User: The target is a post-transcriptional regulator from Erysipelotrichaceae, or possibly one domain of it: MNQENIVNDKDVRLALTLKTSQLKREQIKNLTYQQVVKTMKEFVWKQKTVRHVHDAINDIMSLQAATVVAYLSYCAIEKGSSMGLDKIEGVMRGDLDE

The starting binder is a nanobody: EVQLQASGGGLVQPGGSLRLSCAASGIILSTYSVSWYRQAPGKQREVVATITDSGRTGYQDSVEGRFTISRDMAKNTVYLQMNSLKPEDTAVYFCNALRVRGRAAQYWGQGTQVTVSS

Structure prediction before any mutation:
């Protein structure tokens, strides 16, 4: 089972939704589901074989807000966004719309 | 064992300068994306400046033009030169190392206090 297929699992999608809501409520007000999925697929699972649904769910439940911010900041800078760090910080503080 | 040691904080007057250092052992910092974060009392930790593993840099708008992030590969150290300091820069500063290429890894240094006060 690869990371493309694991995110289609109903229980994994529920865990991603719940984690997104938790992080959004507690630390990153403008965080989106897609940003959490991006962090899992492109960073957490990039070179980690996820064989079982329960392993995927454990990884999702362990995701820290700081990890999401650090990875999204890296992505913004590497893509040449002049506003990348301020956008990420706004997400963390809830200052950004959308 | 990986360790990041942040240092260089202190008490300084408005308009003054400080240079923070993040020295690493157990990893080669040039293969990591290294960021400085800060946390003021009662506020959430925020990213201030980042130098990526490719050497690209990014800054929070409030510090751009005043702060410069750089690295010395021979000393395995990343610096944050802070000029024109303001009271609102007062915070505990932390360095963070994120490995994006290869197996994911993240490390934090201890904080170093920066206080800007008249």
């Amino acid at each position: 089972m690869n990371q493309e297929n694991i995110v289609n699992d109903k229980d994994v999608r529920l865990a991603l939704t719940l984690k997104t809501s938790q992080l959004k409520r507690e630390q990153i007000k403008n965080l989106t589901y897609q940003q959490v999925v991006k962090t899992m697929k492109e960073f957490v699972w990039k070179q980690k074989t996820v064989r079982h649904v329960h392993d995927a769910i454990n990884d999702i439940m362990s995701l820290q807000a700081a990890t999401v911010v650090a990875y999204l900041s890296y992505c913004a800078i590497e893509k040449g966004s002049s506003m990348g760090l301020d956008k990420i910080e706004g997400v963390m503080r809830g200052d950004l719309d959308e | 064992e990986v360790q990041l040691q942040a240092s260089g904080g202190g008490l300084v007057q408005p308009g003054g300068s400080l240079r923070l250092s993040c020295a690493a052992s157990g990893i080669i910092l040039s293969t990591y994306s290294v960021s400085w974060y800060r946390q003021a009392p009662g506020k959430q930790r925020e990213v201030v400046a980042t130098i990526t593993d490719s050497g690209r840099t990014g800054y929070q708008d409030s510090v751009e033009g005043r702060f410069t992030i750089s690295r010395d590969m021979a000393k395995n150290t990343v610096y944050l030169q802070m000029n024109s300091l303001k009271p609102e820069d007062t915070a505990v500063y932390f360095c963070n190392a994120l490995r994006v290429r290869g197996r994911a890894a993240q490390y934090w240094g201890q904080g170093t206090q920066v206080t800007v006060s008249s």

Where do they meet?

Expert: The site is mostly helical, taking in the target's F43, its stretch from A66 to E78, and L85. The binder's CDR3 lies against F43, A70 and Y71, and its CDR2 against Y74, I77 and E78. Numbering is sequential along each chain, with no antibody scheme. All structures and outcomes here are computed predictions rather than measurements. Mutations are always in the binder, and carry forward only if their variant beats the running best.

User: Binder R56 hydrogen-bonds to the backbone of target I77 and rests on E78. V100 packs on Y71 and Y74, with a backbone hydrogen bond to K46. Any binding penalty from R56N+V100P?

Expert: None; the prediction is a bonus, making this the running best. N56 hydrogen-bonds to target E78, while P100 keeps only the Y74 contact. A short amide may suit E78 better than a flexible arginine, though this variant cannot separate the mutations.

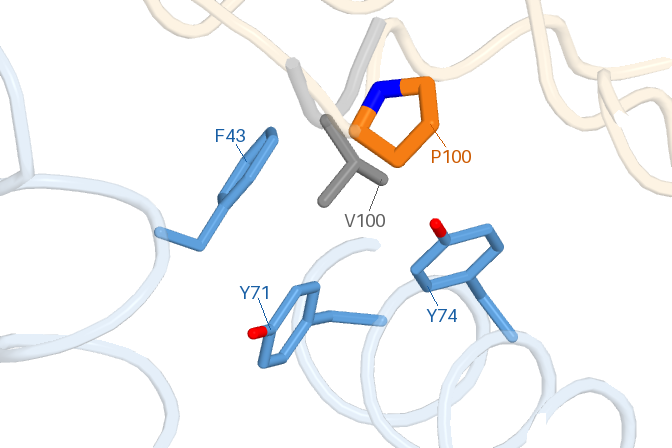
V100P near target F43, Y71 and Y74, with the old side chain gray, the new one orange and target residues blue. In every panel, a dashed line is a polar contact in that particular model; only those that persist from model to model count as bonds in the text.

User: In CDR3, N96 grazes target A70, L98 sits against F43, A70 and Y71, and Q106 touches and hydrogen-bonds to T67. Does the nanobody bind better with N96F+L98I+Q106E?

Expert: Yes, it is predicted to, and all three carry forward. F96 covers target A66, T67 and A70, and I98 keeps leucine's partners. E106 adds a hydrogen bond to Q64, as does binder W108. Small alanines plausibly leave room for a ring to lie against the helix, but the credit belongs to the set.

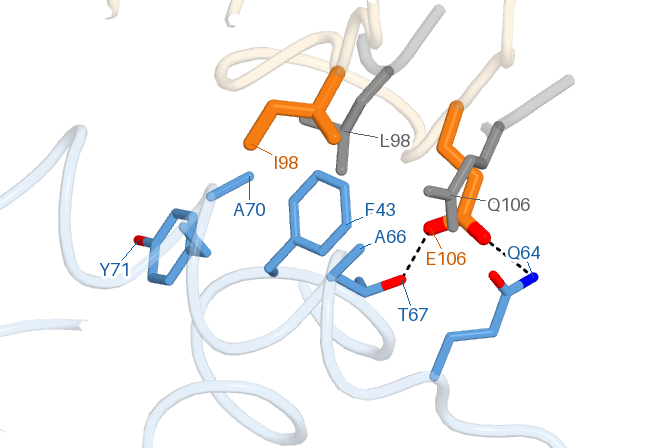
L98I and Q106E with target F43, Q64, A66, T67, A70 and Y71.

User: G58 in CDR2 brushes target I77, M83 and L85, and I98 contacts F43, A70 and Y71. Is G58A+I98L beneficial, detrimental or neutral?

Expert: Detrimental in the prediction. A58 packs on target I77 and L85, and L98 has the same partners as before, but binder F96 loses T67 and framework contacts with Q27 and V69 disappear. Either mutation could be shifting how the nanobody sits.

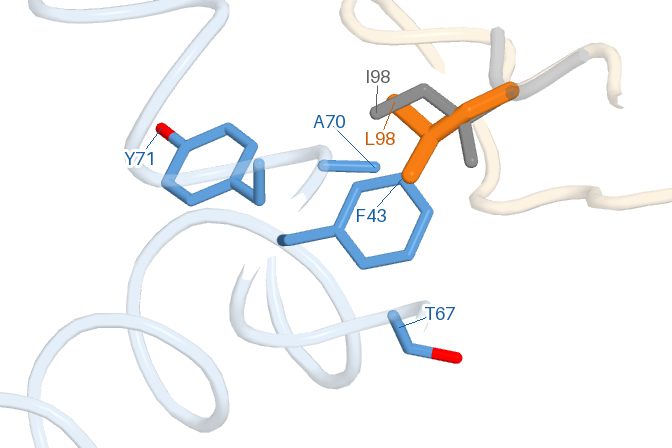
I98L beside target F43, T67, A70 and Y71.

User: Y59 in CDR2 shares a backbone hydrogen bond with target L85, F96 covers A66, T67 and A70, and R103 in CDR3 skims Q47. What is the net effect of Y59K+F96W+R103Y?

Expert: A large predicted loss in binding. No reliable binding arrangement emerges, so there are no new contacts to interpret. Tryptophan might be too big for position 96, but the other mutations are also suspects.

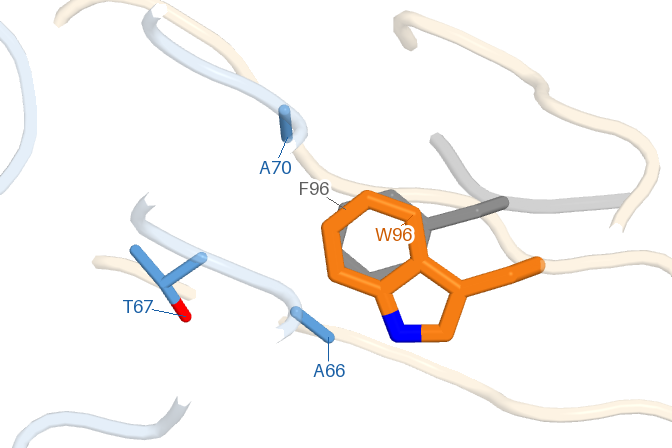
F96W with target A66, T67 and A70.

User: G102 in CDR3 makes only slight contact with target Q47. Is G102L bad news for binding?

Expert: Yes, very bad news, as modelled. L102 does pack on Q47, but binder Y37 and Q44 lose their packing on target A66 and Q27. Glycine permits backbone angles that other residues resist, so the loop may need it to hold its shape.

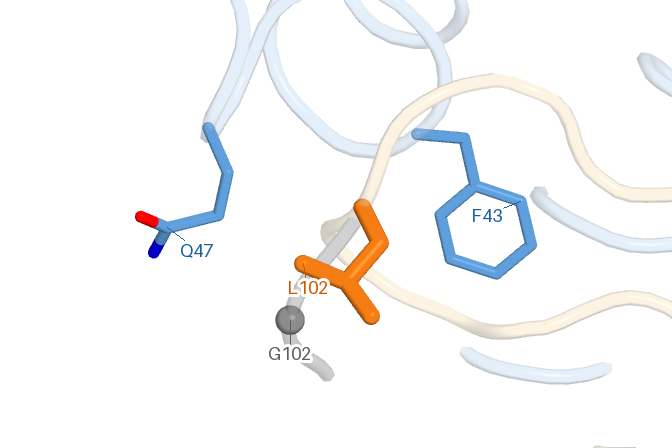
G102L next to target F43 and Q47.

User: I98 nestles against target F43, A70 and Y71. Does I98W carry a binding penalty?

Expert: Yes, a penalty is predicted. W98 keeps those partners and reaches Y74, but binder F96 comes off A66 and T67, and E106 loses its hydrogen bond to Q64. The bulky ring probably props its neighbours away from the helix.

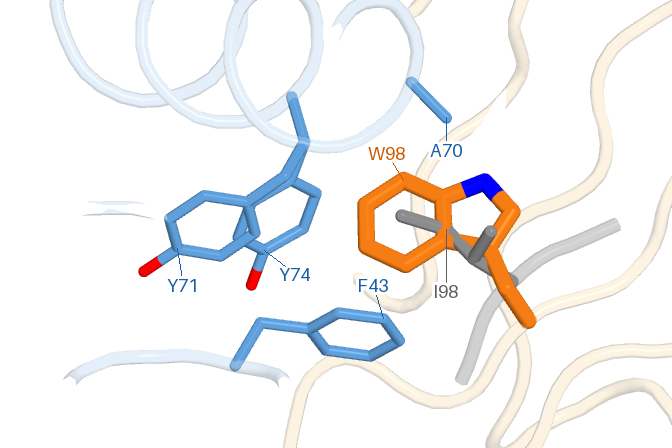
I98W among target F43, A70, Y71 and Y74.

User: T52 in CDR2 packs on target Y74, I77 and E78 and hydrogen-bonds to E78. Y59 has its backbone bond to L85, and R99 in CDR3 grazes F43. Is binding better with T52N+Y59R+R99P?

Expert: No, it is expected to be far worse, and the complex cannot be placed with confidence. Asparagine lacks threonine's methyl for packing, and proline could distort CDR3, but no single cause can be picked out.

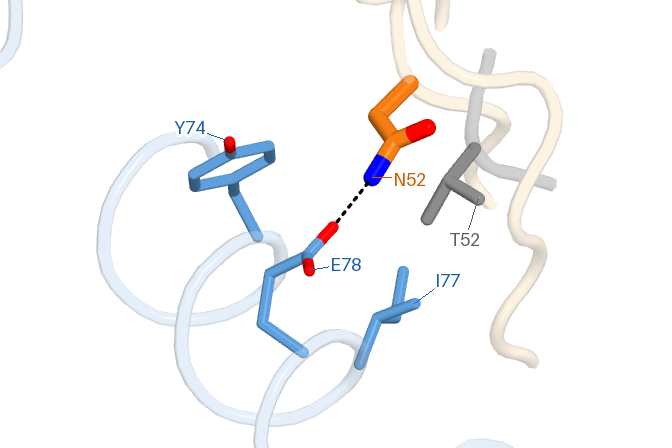
T52N with target Y74, I77 and E78.

User: In CDR2, T50 rests on target I77, T57 brushes I77 and S81, and G58 brushes I77, M83 and L85. Which label fits T50L+T57A+G58D: beneficial, detrimental or neutral?

Expert: Neutral, by the prediction, so the running best stays. D58 forms a salt bridge with target K87 and a hydrogen bond to the I88 backbone. However, L50 makes only glancing contacts and A57 has no steady partner. The polar gains may be offset by looser packing.

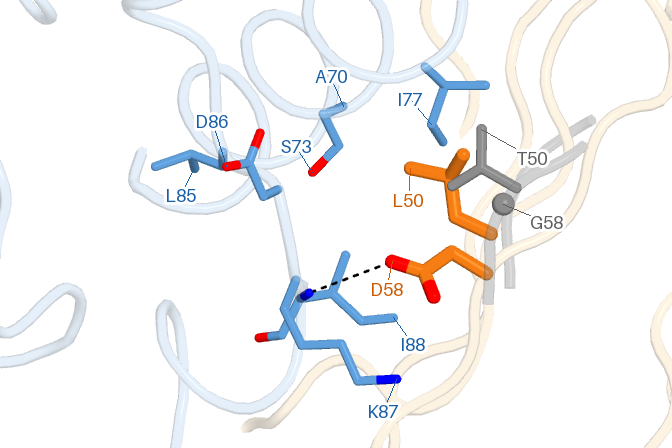
G58D and T50L with target A70, S73, I77, L85, D86, K87 and I88.

User: Y59 still has its backbone hydrogen bond with target L85. What is the net effect of Y59N?

Expert: A net gain in predicted binding, and this becomes the running best. N59 loses that bond and scarcely touches L85, so the contacts do not explain the improvement.

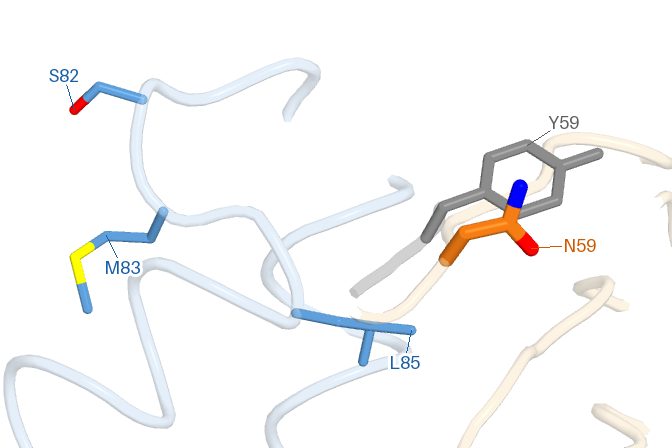
Y59N near target S82, M83 and L85.

User: D53 in CDR2 sits near target E78, another negative charge, and F96 lies on A66, T67 and A70. Is D53S+F96I bad news?

Expert: Yes, the computed binding is far worse. S53 removes the like-charge pairing but only skims Y74. I96 keeps A66 and A70 without T67, and binder E106 and W108 lose their hydrogen bonds to Q64. The ring may help seat this end of CDR3, although D53S could also contribute.

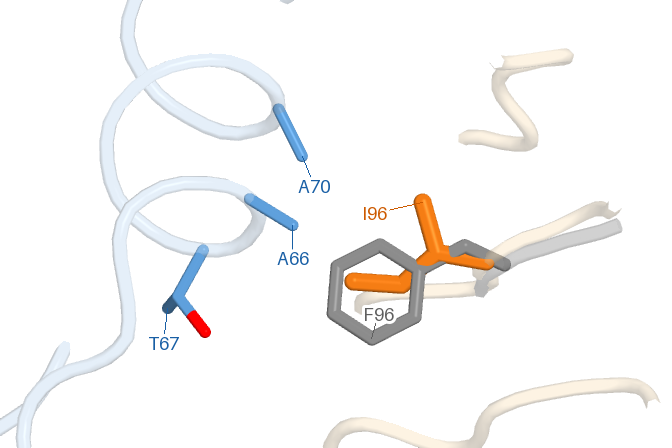
F96I against target A66, T67 and A70.

User: P100 in CDR3 rests on target Y74. Any penalty for going back with P100V?

Expert: None is predicted, and no bonus either, so proline stays. V100 touches target F43, Y71 and Y74, while binder R103 loses its hydrogen bond to the Q47 backbone. Either small nonpolar residue seems to serve, which hints that R56N drove the first variant's gain.

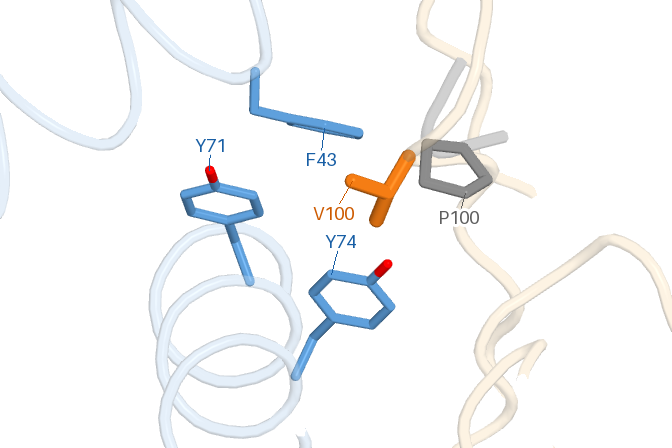
P100V with target F43, Y71 and Y74.

User: N56 hydrogen-bonds to target E78, and A104 in CDR3 tucks against F43 and V44. Does N56V+A104F bind better?

Expert: No, worse in the prediction. V56 packs on I77, but its side chain cannot hydrogen-bond to E78. F104 adds T67, while binder S33 loses Y74 and R103 loses its bond to Q47. The missing polar partner, the added bulk or both could be responsible.

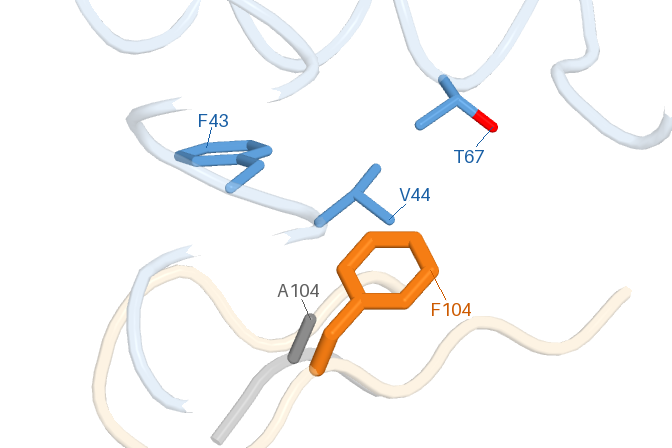
A104F beside target F43, V44 and T67.

User: S54 in CDR2 hydrogen-bonds to target E78, and F96 spans A66, T67 and A70. Would you label S54H+F96L beneficial, detrimental or neutral?

Expert: Detrimental, as computed. H54 keeps the hydrogen bond and also packs on E78. L96 only grazes A66 and A70, and binder E106 and W108 again let go of Q64. That makes the lost ring the likelier cause, though it is not isolated.

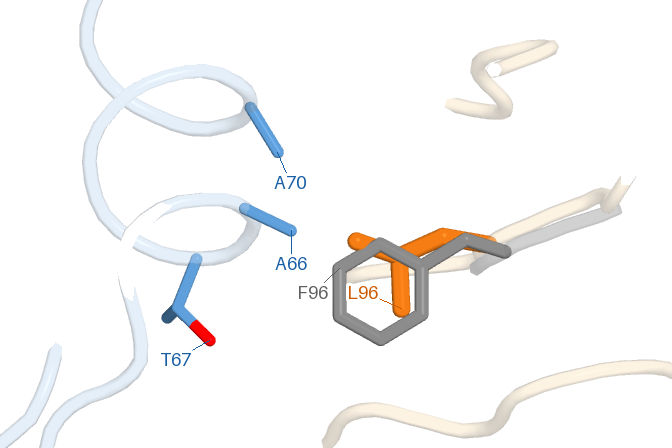
F96L near target A66, T67 and A70.

User: N59 lightly touches target L85, and A105 in CDR3 lightly touches F43. What is the net effect of N59Y+A105D?

Expert: A large net loss in modelled binding. Y59 regains its backbone bond with L85, D105 has no steady contact, and binder Y37 comes away from target A66. N59Y undoes an earlier gain, and a charge near the nonpolar F43 probably adds to the cost.

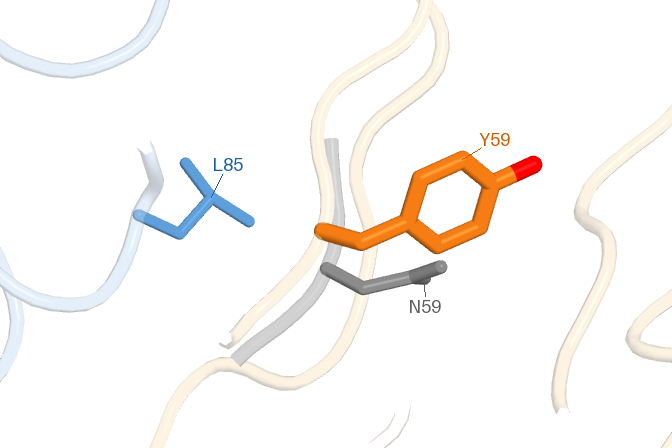
N59Y next to target L85.

User: N56 donates a hydrogen bond to target E78. Is N56K bad news for binding?

Expert: Yes, it is predicted to be much worse. K56 lies against E78 but forms neither a hydrogen bond nor a salt bridge. Like the original arginine, lysine is long and flexible, so a well-placed short donor seems to matter more here than opposite charge.

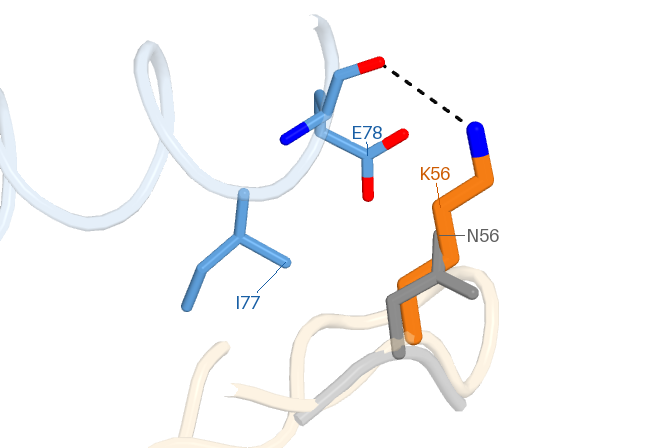
N56K with target I77 and E78.

User: F96 covers target A66, T67 and A70, R99 grazes F43, and G102 grazes K46 and Q47. Any penalty from F96L+R99Q+G102R?

Expert: Yes, a heavy predicted penalty. L96 packs only on A66, while Q99 and R102 remain at the fringe. The binder's hydrogen bonds to target Q64 and the Q47 backbone disappear. This fits the earlier losses on replacing F96 or G102, without showing each mutation's share.

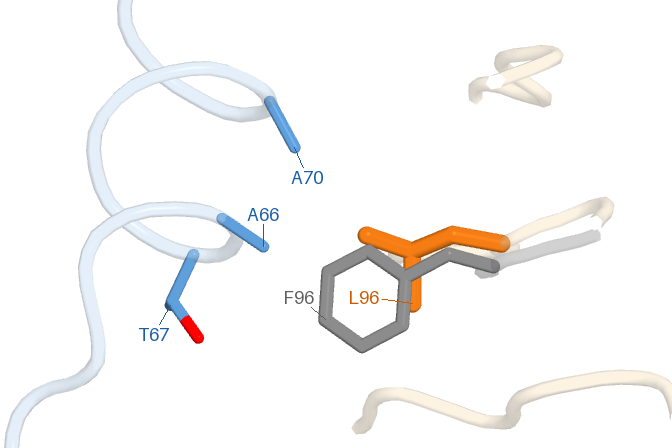
F96L alongside target A66, T67 and A70.

User: D53 remains close to the like-charged target E78. Does the nanobody bind better with D53Y?

Expert: No, predicted binding is far worse, with no dependable placement on the target. Removing a like charge is evidently not enough. Since the variant containing D53S also fared badly, aspartate may support the shape of CDR2, but no contacts confirm that.

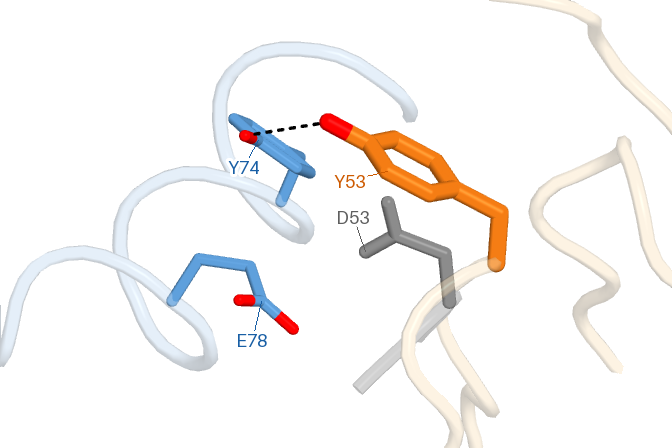
D53Y near target Y74 and E78.

User: Which design is best overall?

Expert: The one carrying R56N+Y59N+N96F+L98I+V100P+Q106E. It is predicted to bind far better than the start, with a confidently modelled interface.

Its sequence is: EVQLQASGGGLVQPGGSLRLSCAASGIILSTYSVSWYRQAPGKQREVVATITDSGNTGNQDSVEGRFTISRDMAKNTVYLQMNSLKPEDTAVYFCFAIRPRGRAAEYWGQGTQVTVSS

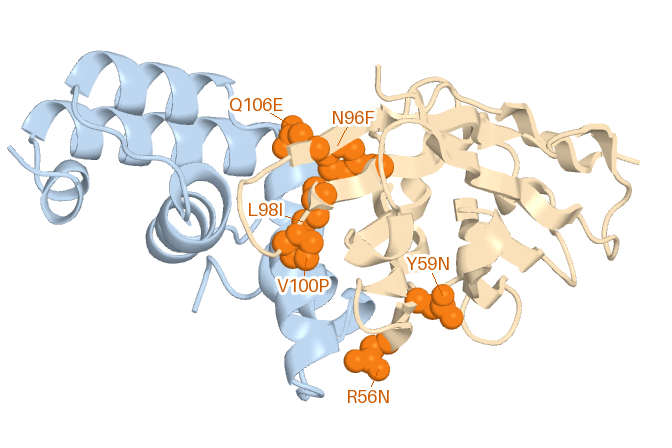
The whole final complex, with the target pale blue, the binder pale orange and side chains that differ from the start as orange spheres.

User: What does this target want from a binder?

Expert: The predictions favor closely fitting nonpolar side chains in CDR3. That means phenylalanine at binder position 96 over target A66, T67 and A70, a medium aliphatic residue at 98 against F43, A70 and Y71, and proline or valine at 100 on Y74. Binder E106 and W108 border this patch with hydrogen bonds to target Q64, and framework Y37 rests on A66. The support for F96 and E106 comes from combined mutations.

In CDR2, they favor short polar groups around target E78, supplied by binder T52, S54 and N56, with T50 and T52 packing on I77. They also prefer asparagine to tyrosine at 59, and keeping D53 and G102.

They disfavor tryptophan at 98, leucine at 102, tyrosine at 53, lysine at 56 and probably a negative charge at 105. An added contact is no guarantee of better predicted binding, especially when it displaces contacts elsewhere.